Client: My target is a DUF4926 domain-containing protein from Methylobacterium, possibly just one domain of it: MPTTFVLAPDAPLAIRELDTARLLLEVTDDEGREVPAGSVGTVVGVWNQGEAYEVEFVTPFQALATVESGQLVRVSEATP

The starting design is an antibody Fv: VH: EVQLVESGGGVVQPGRSLRLSCAASGFPFKYKPMHWVRQAPGKGPEWVAVISKNGRLTHSADSVKGRFTISRDNSFNTLYLQMNSLGPEDTAVYYCARNLIFRLFLPSSEDDFFWGQGTLVTVSS VL: QSVLTQPPSVSGAPGQRVTISCTGSSSNMGEGSYVHWYQQLPGRAPKLLIFDNDERASGVPDRFSGSKSGTSASLAITGLQTEDEAYYYCQSKEIGSMALVFGGGTKVTVL

Folding the sequences together gives this model.
């Protein structure tokens, strides 16, 4: 069952390990492929208390990428 | 074939500096975070530092913070460790390592957990 | 002191089974974490033995196996052989950081 995505409120923070997040901009993955803006992934690592994140994607293809703060937003699990 | 070859180790006096290098080949180095790990004689390994793929983000163990700087040159596939203010507690074999610690859904490969042969640093009067 | 706790030594006769424990906390061996194991022969770098809790690296015999339950992991060696005499280290990661964490190592002695 798909989860409805809602942008997290403008909160102090903190995208944490295991949060779901959505890319605001295209990023390069750890294989040199481009992961499109809008892609949703799971945070699997946190740099320097949120300076950047390691994000794992399953769609559109399996990818792992380093994503800087400000290039993603936390996606809350919410049902309208 | 993945290869990681460390160099630059040696015997130095306390308070001195030393710079280690790690030559990488056989994988797309510029897209991988990299680590330094050290192992003092008779002890288990100790994580030292990690650097992001583009080199802009680093994190270091408290025991070396402010003294050691990890860096990389992606055009020469080389990882570095600048070690300042060395003391006897820094005596160890230093390994550069590729370590995938960020996995939840994706399959890992054994190549994601690869260590070099190490270079010995001895801090002695 | 190492972050992950391992017994300093275990021993067994050839053909016997030995196990090595690796114990951490919820912040480094909790749910969703992965443990990796390395074998280190004297004078050599550690070599990957088991990754992702229970996956054997290429060339590792079936007599090596790994498991994880709660905040503890175990490496088992069945059919112990003299070439298995080595140090064994476990590794995981701190949740919420980029730091690797290691056990202090276990010497396996073949009697």
């Amino acid at each position: 069952m798909p989860t409805t995505f809602v942008l997290a409120p403008d909160a102090p923070l903190a995208i944490r390990e295991l949060d779901t997040a959505r890319l605001l901009l295209e990023v390069t993955d750890d294989e040199g492929r481009e992961v499109p803006a809008g892609s949703v992934g799971t945070v699997v690592g946190v740099w320097n208390q949120g300076e950047a994140y390691e994000v794992e994607f399953v769609t559109p293809f399996q990818a792992l990428a380093t994503v800087e703060s400000g290039q993603l937003v936390r996606v809350s699990e919410a049902t309208p | 074939e993945v290869q990681l070859v460390e160099s630059g180790g040696g015997v130095v006096q306390p308070g001195r500096s030393l710079r280690l290098s790690c030559a990488a080949s056989g994988f797309p180095f510029k897209y991988k975070p990299m680590h330094w790990v050290r192992q003092a004689p008779g002890k288990g390994p100790e994580w030292v530092a990690v650097i992001s793929k583009n080199g802009r983000l680093t994190h270091s163990a408290d025991s070396v913070k402010g003294r050691f700087t990890i860096s990389r040159d992606n055009s020469f596939n080389t990882l570095y460790l600048q070690m300042n203010s060395l003391g006897p507690e820094d005596t160890a074999v230093y390994y550069c390592a590729r370590n995938l610690i960020f996995r939840l859904f994706l399959p890992s490969s054994e190549d994601d957990f690869f260590w070099g042969q190490g270079t010995l640093v001895t801090v002695s009067s | 002191q190492s972050v992950l706790t391992q017994p300093p030594s275990v021993s067994g006769a050839p053909g016997q089974r030995v196990t090595i424990s690796c114990t951490g906390s919820s912040s480094n061996m909790g749910e969703g974490s992965y443990v990796h194991w390395y074998q280190q022969l004297p004078g050599r770098a550690p070599k990957l033995l088991i990754f992702d809790n229970d996956e054997r690296a290429s060339g590792v015999p079936d007599r090596f196996s790994g498991s994880k339950s709660g905040t503890s992991a175990s490496l088992a060696i069945t059919g112990l052989q003299t070439e298995d005499e080595a140090y064994y280290y476990c590794q995981s990661k701190e949740i919420g950081s980029m730091a690797l964490v290691f056990g202090g190592g276990t010497k396996v002695t073949v009697l």

How does it sit on the target?

Consultant: Every structure and every verdict on binding here comes from computation, not experiment. Numbering is sequential along each chain; binder residues are marked VH or VL, and the rest are the target's.

The site is acidic, and the antibody meets it with salt bridges: VH Lys32 to Glu31, VH Lys53 to Asp30, VH Arg56 to Glu68 and VL Lys93 to Glu17. VH Val50, VH Ser52, VH Leu57 and VL Met98 gather around Trp47, while the CDR-H3 backbone hydrogen-bonds to Glu56 on a target strand. This is our first baseline.

Client: What happens with VH H59W and VL G96I together?

Consultant: Predicted affinity decreases. VL Gly96 in CDR-L3 makes a backbone hydrogen bond to Glu17 that isoleucine loses, perhaps because a branched side chain suits the loop poorly. In CDR-H2, VH His59 grazes Trp47 and Asn48, and tryptophan grazes only Asn48. Either replacement could be responsible.

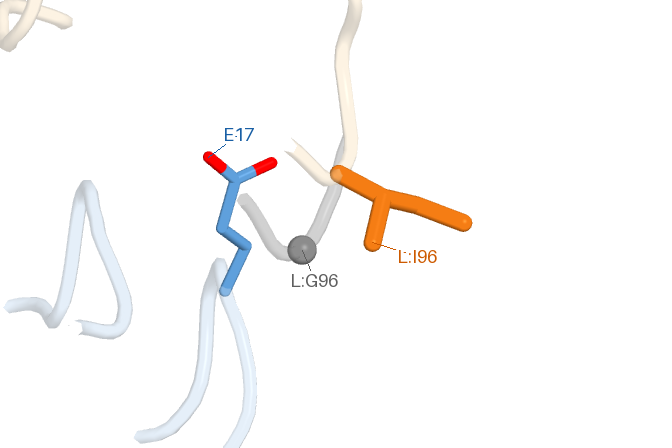
VL G96I beside Glu17, with the old side chain gray, the new one orange and the target's residues blue. Only one of the repeated predictions is pictured each time, with dashes for its possible hydrogen bonds; the text goes by what most predictions agree on, which may be fewer bonds.

Client: And VL K93N?

Consultant: Predicted affinity is about the same, so the baseline stays. Asparagine gives up this CDR-L3 position's salt bridge to Glu17, and CDR-H3 loses packing on Gly45 and Leu18. New contacts may compensate: VL Gly96 bonds to the Val46 backbone, and VL Met98 rests against Glu54.

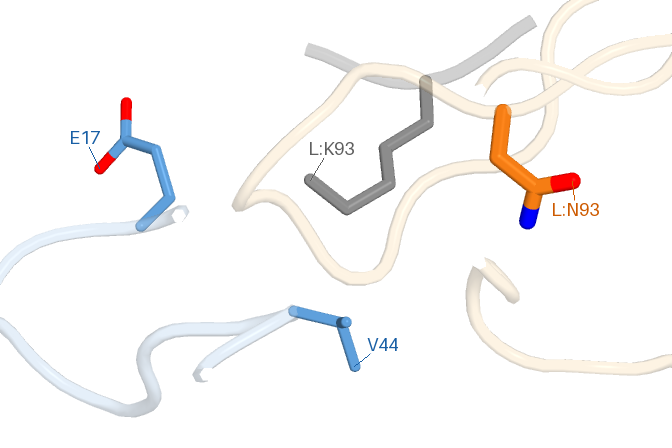
VL K93N with Glu17 and Val44.

Client: What about VL M98V?

Consultant: It is predicted to boost binding and becomes the baseline. Both side chains lie against Trp47 from CDR-L3, so the contacts don't explain the gain. Possibly the shorter valine has less flexibility to give up on binding.

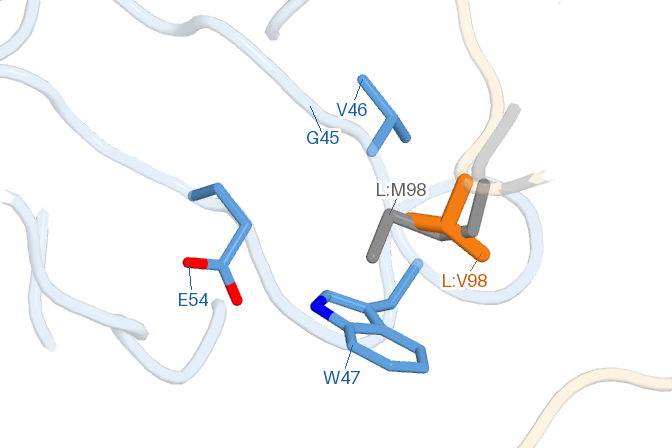
VL M98V with Gly45, Val46, Trp47 and Glu54.

Client: How does VH L106V fare with VL G32Y?

Consultant: Predicted affinity increases, and both join the baseline. In CDR-H3, valine keeps the backbone bond to Glu56 and the packing against Glu56 and Gln62, though it no longer rests on Ala63. In CDR-L1, tyrosine reaches Leu18, where glycine has no lasting contact. That added hydrophobic contact is a plausible cause, but this mutant can't separate the two replacements.

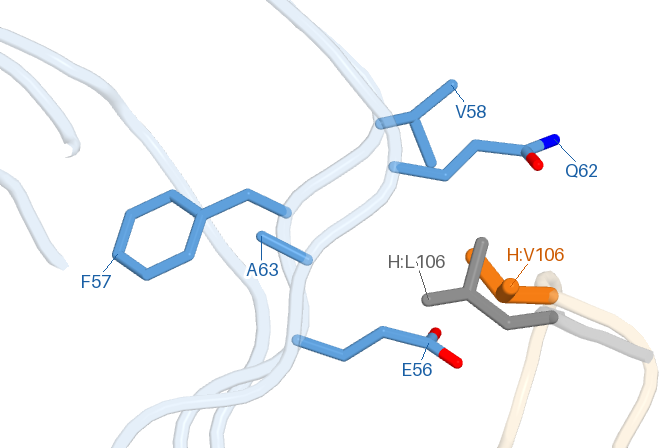
VH L106V with Glu56, Gln62 and Ala63.

Client: What does VH I51F do?

Consultant: It is predicted to diminish binding. Either residue at this CDR-H2 position only brushes Trp47, and VH Lys53 even gains contact with Thr66, so the interface offers no clear reason. The ring may fit poorly within the antibody itself.

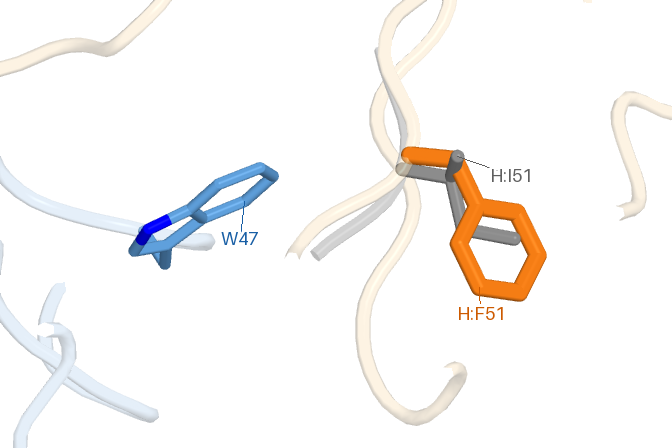
VH I51F near Trp47.

Client: Suppose we combine VH V106N and VL V98H?

Consultant: Predicted affinity decreases, despite extra hydrogen bonds. Asparagine keeps valine's contacts and adds bonds to Glu56 and the Phe57 backbone. Histidine stays on Trp47, bonds to it and touches Gly45. Elsewhere, VH Thr58 loses its backbone bond to Asn48, and VH Leu104 leaves Leu18. Polar groups must shed water to enter an interface, and the new bonds may not repay that cost.

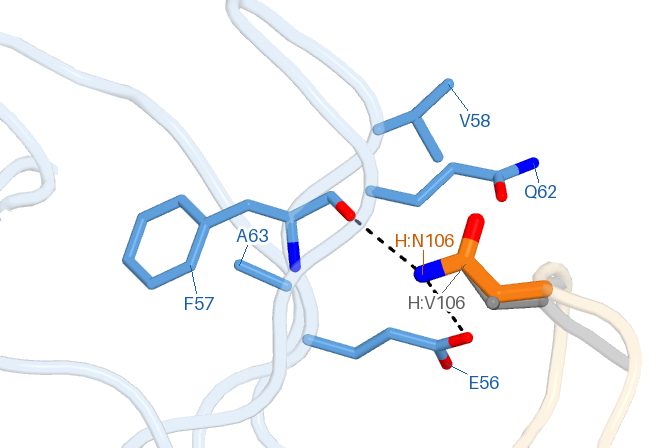
VH V106N with Glu56, Phe57 and Gln62.

Client: And VH L100P?

Consultant: This replacement is predicted to diminish binding. The CDR-H3 leucine only skims Asp30, and proline makes no stable contact, so little is lost directly. Proline restricts the backbone and lacks an amide hydrogen, which may disturb the loop.

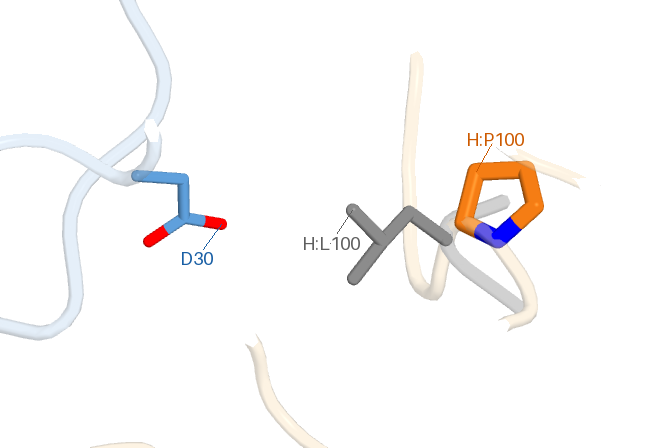
VH L100P near Asp30.

Client: What of VH R56S with VL K93R?

Consultant: For that pair, predicted affinity decreases. Serine in CDR-H2 hardly reaches Glu68, so the salt bridge disappears. VL Arg93 reproduces what lysine does in the baseline, pairing with Glu17 and bonding to the Val44 backbone. The lost bridge is the likelier cause, though it isn't isolated.

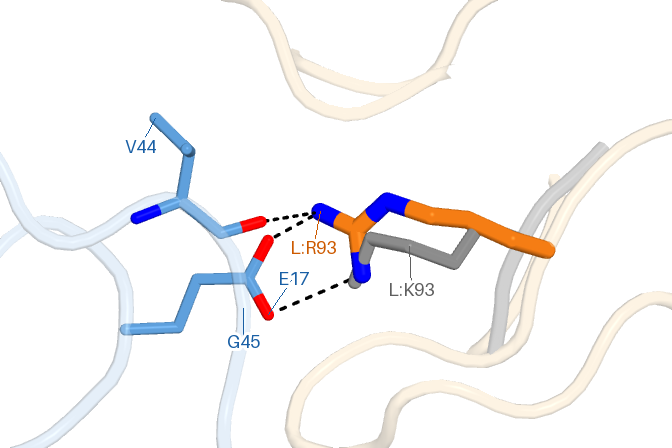
VL K93R with Glu17, Val44 and Gly45.

Client: How about VH K32Y plus VH L57R?

Consultant: Together they are predicted to diminish binding. In CDR-H2, arginine preserves leucine's packing on Trp47, Glu51 and Ala52 and adds a salt bridge to Glu68. In CDR-H1, however, tyrosine forfeits lysine's bridge to Glu31 and its hold on Asp30. Other contacts with Thr28 and Leu18 also go, and the losses seem to outweigh the new bridge.

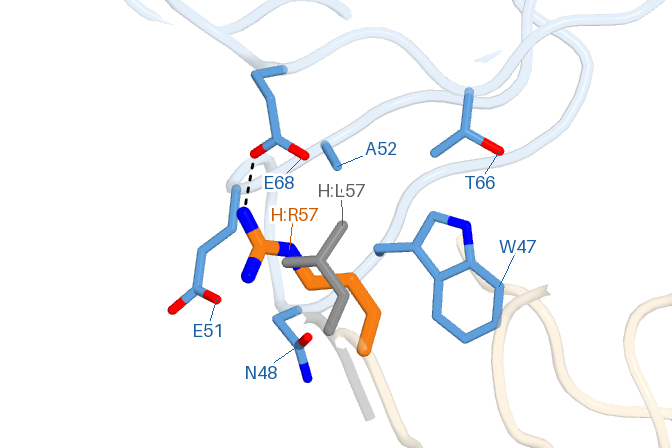
VH L57R with Trp47, Glu51, Ala52 and Glu68.

Client: What happens with VH P33K?

Consultant: Predicted affinity increases, making this mutant the baseline. Proline in CDR-H1 scarcely meets Asp30. Lysine forms salt bridges with both Asp30 and Glu54 and lies against Trp47 and Glu54. It seems well matched to this spot, offering a hydrocarbon stem to the ring and a positive tip to the acids. VH His59 also gains a hydrogen bond to Asn48, and VL Val98 a backbone bond to Val46, while VH Phe102 leaves Glu54.

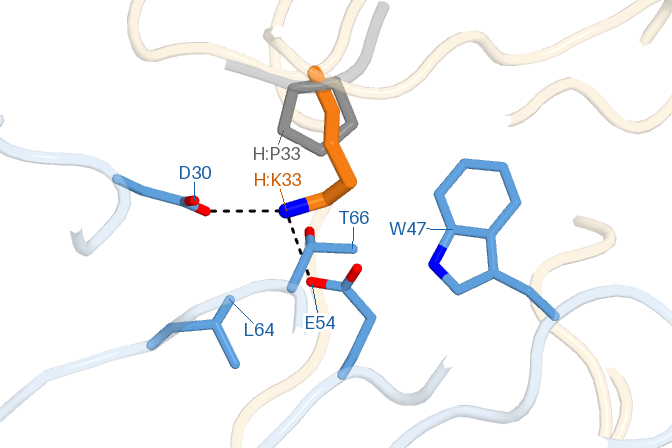
VH P33K with Asp30, Trp47 and Glu54.

Client: And VH K33T alongside VL K93R?

Consultant: Predicted affinity decreases sharply. Threonine still touches Trp47 but loses both salt bridges, and a bridge from VH Lys53 to Asp30 apparently can't substitute. VL Arg93 again keeps lysine's contacts, so suspicion falls mainly on the short, uncharged threonine.

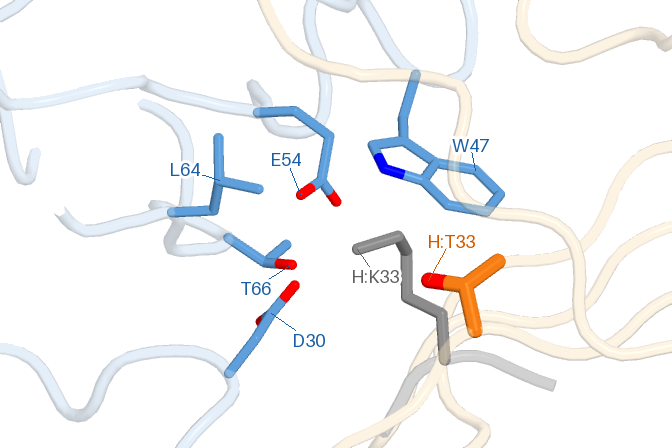
VH K33T with Asp30, Trp47 and Glu54.

Client: What does VL G96N do?

Consultant: Predicted binding is essentially unchanged, and the baseline keeps glycine. Asparagine retains the backbone bond to Glu17, adds a bond to that residue's backbone, and nestles against Arg16 and Glu17. Meanwhile VH Asp112 comes close to Glu31, and repulsion between the acids may offset those gains.

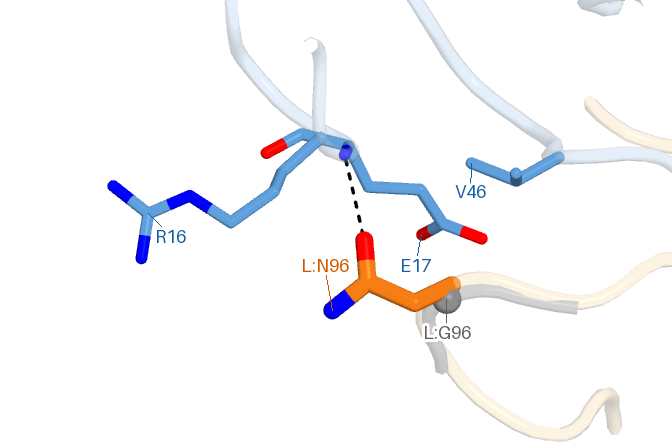
VL G96N with Arg16, Glu17 and Val46.

Client: How does VH R56S fare with VL V98T?

Consultant: The combination is predicted to diminish binding. Serine again drops the Glu68 bridge. Threonine, shaped like valine but polar, stays on Trp47 yet loses the Gly45 contact and the backbone bond to Val46. Both replacements may contribute.

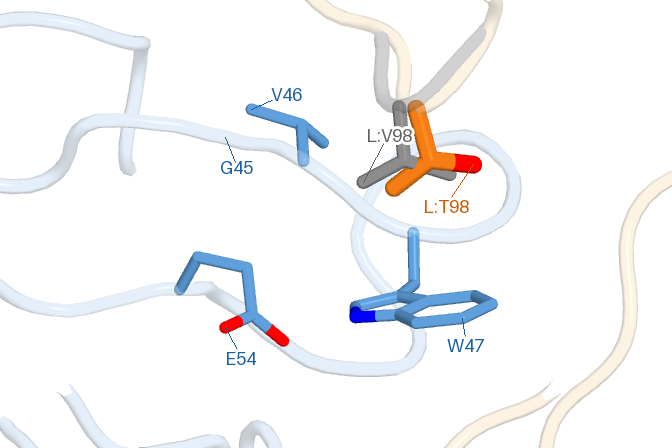
VL V98T with Gly45, Val46 and Trp47.

Client: What about VH K33Y?

Consultant: There is a large decrease in predicted affinity. Tyrosine hydrogen-bonds to Asp30, Glu54 and Thr66, but lysine's salt bridges and its packing on Trp47 are gone. With nothing else replaced, this suggests that neutral hydrogen bonds can't stand in for a positive charge between these acids.

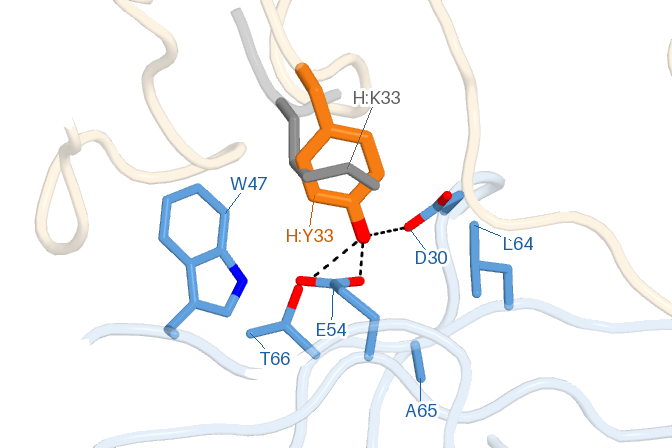
VH K33Y with Asp30, Trp47, Glu54 and Thr66.

Client: And VH K33H with VL S97M?

Consultant: They are predicted to diminish binding greatly. Histidine keeps the packing on Trp47 and Glu54 and bonds to Glu54 and Thr66, but it is shorter than lysine, usually neutral, and forms neither salt bridge. In CDR-L3, methionine loses serine's backbone bond to Val46, which may add to the cost.

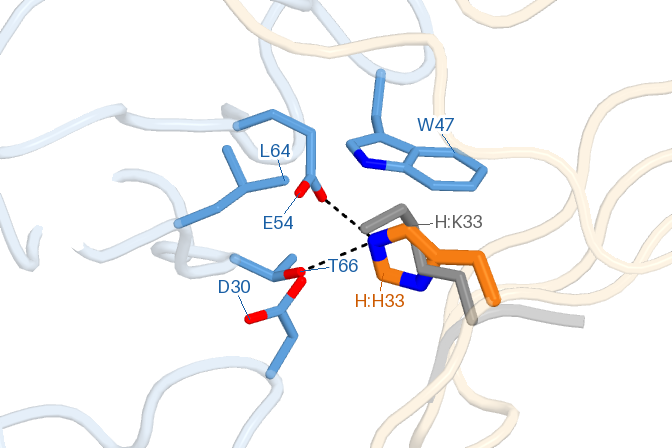
VH K33H with Asp30, Trp47, Glu54 and Thr66.

Client: What happens with VH V50W?

Consultant: Predicted affinity decreases steeply. Like valine, tryptophan contacts Trp47 from CDR-H2, but VH Ser52 and VH Leu57 both come off that ring, and VH Leu57 also leaves Glu51. The bulky side chain probably crowds out its neighbours, and added CDR-H3 packing doesn't make up for it.

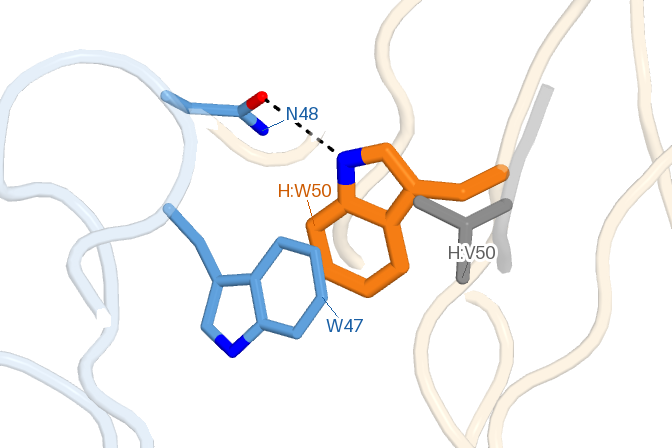
VH V50W with Trp47 and Asn48.

Client: Which design ranks highest overall?

Consultant: The one carrying VH P33K, VH L106V, VL G32Y and VL M98V. Its modelled interface is confident, and its predicted binding is far better than the starting design's: VH: EVQLVESGGGVVQPGRSLRLSCAASGFPFKYKKMHWVRQAPGKGPEWVAVISKNGRLTHSADSVKGRFTISRDNSFNTLYLQMNSLGPEDTAVYYCARNLIFRLFVPSSEDDFFWGQGTLVTVSS VL: QSVLTQPPSVSGAPGQRVTISCTGSSSNMGEYSYVHWYQQLPGRAPKLLIFDNDERASGVPDRFSGSKSGTSASLAITGLQTEDEAYYYCQSKEIGSVALVFGGGTKVTVL

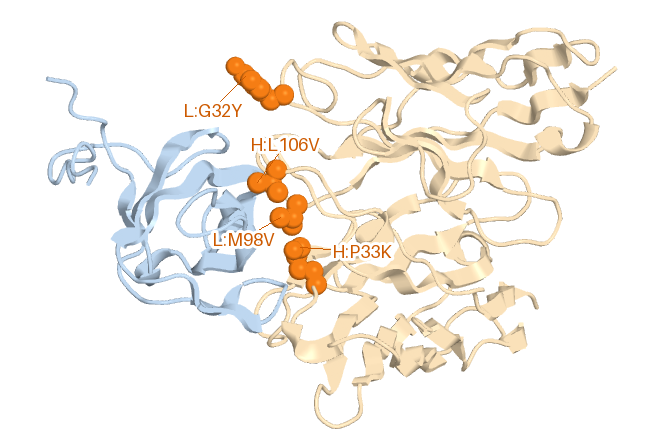
The whole final complex, with the target pale blue, the binder pale orange and the side chains that differ from the start as orange spheres.

Client: So what does this target want from a binder?

Consultant: The predictions favor long, positive side chains facing its acids, above all VH Lys33 between Asp30 and Glu54. VH Lys32 at Glu31 and VH Arg56 at Glu68 also look worth keeping, though that evidence comes from paired replacements. The VL Lys93 bridge to Glu17 appears more dispensable.

Around Trp47, they favor compact nonpolar residues, VH Val50 and VL Val98. They also favor VH Val106 by Gln62 and VL Tyr32 on Leu18, taken as a pair. Backbone bonds from CDR-H3 to Glu56 and from CDR-L3 to Glu17 and Val46 complete the modelled interface.

They disfavor neutral residues at VH 33, bulky rings at VH 50 or VH 51, and proline at VH 100. Extra hydrogen bonds alone are no sign of higher predicted affinity, particularly when they replace a salt bridge.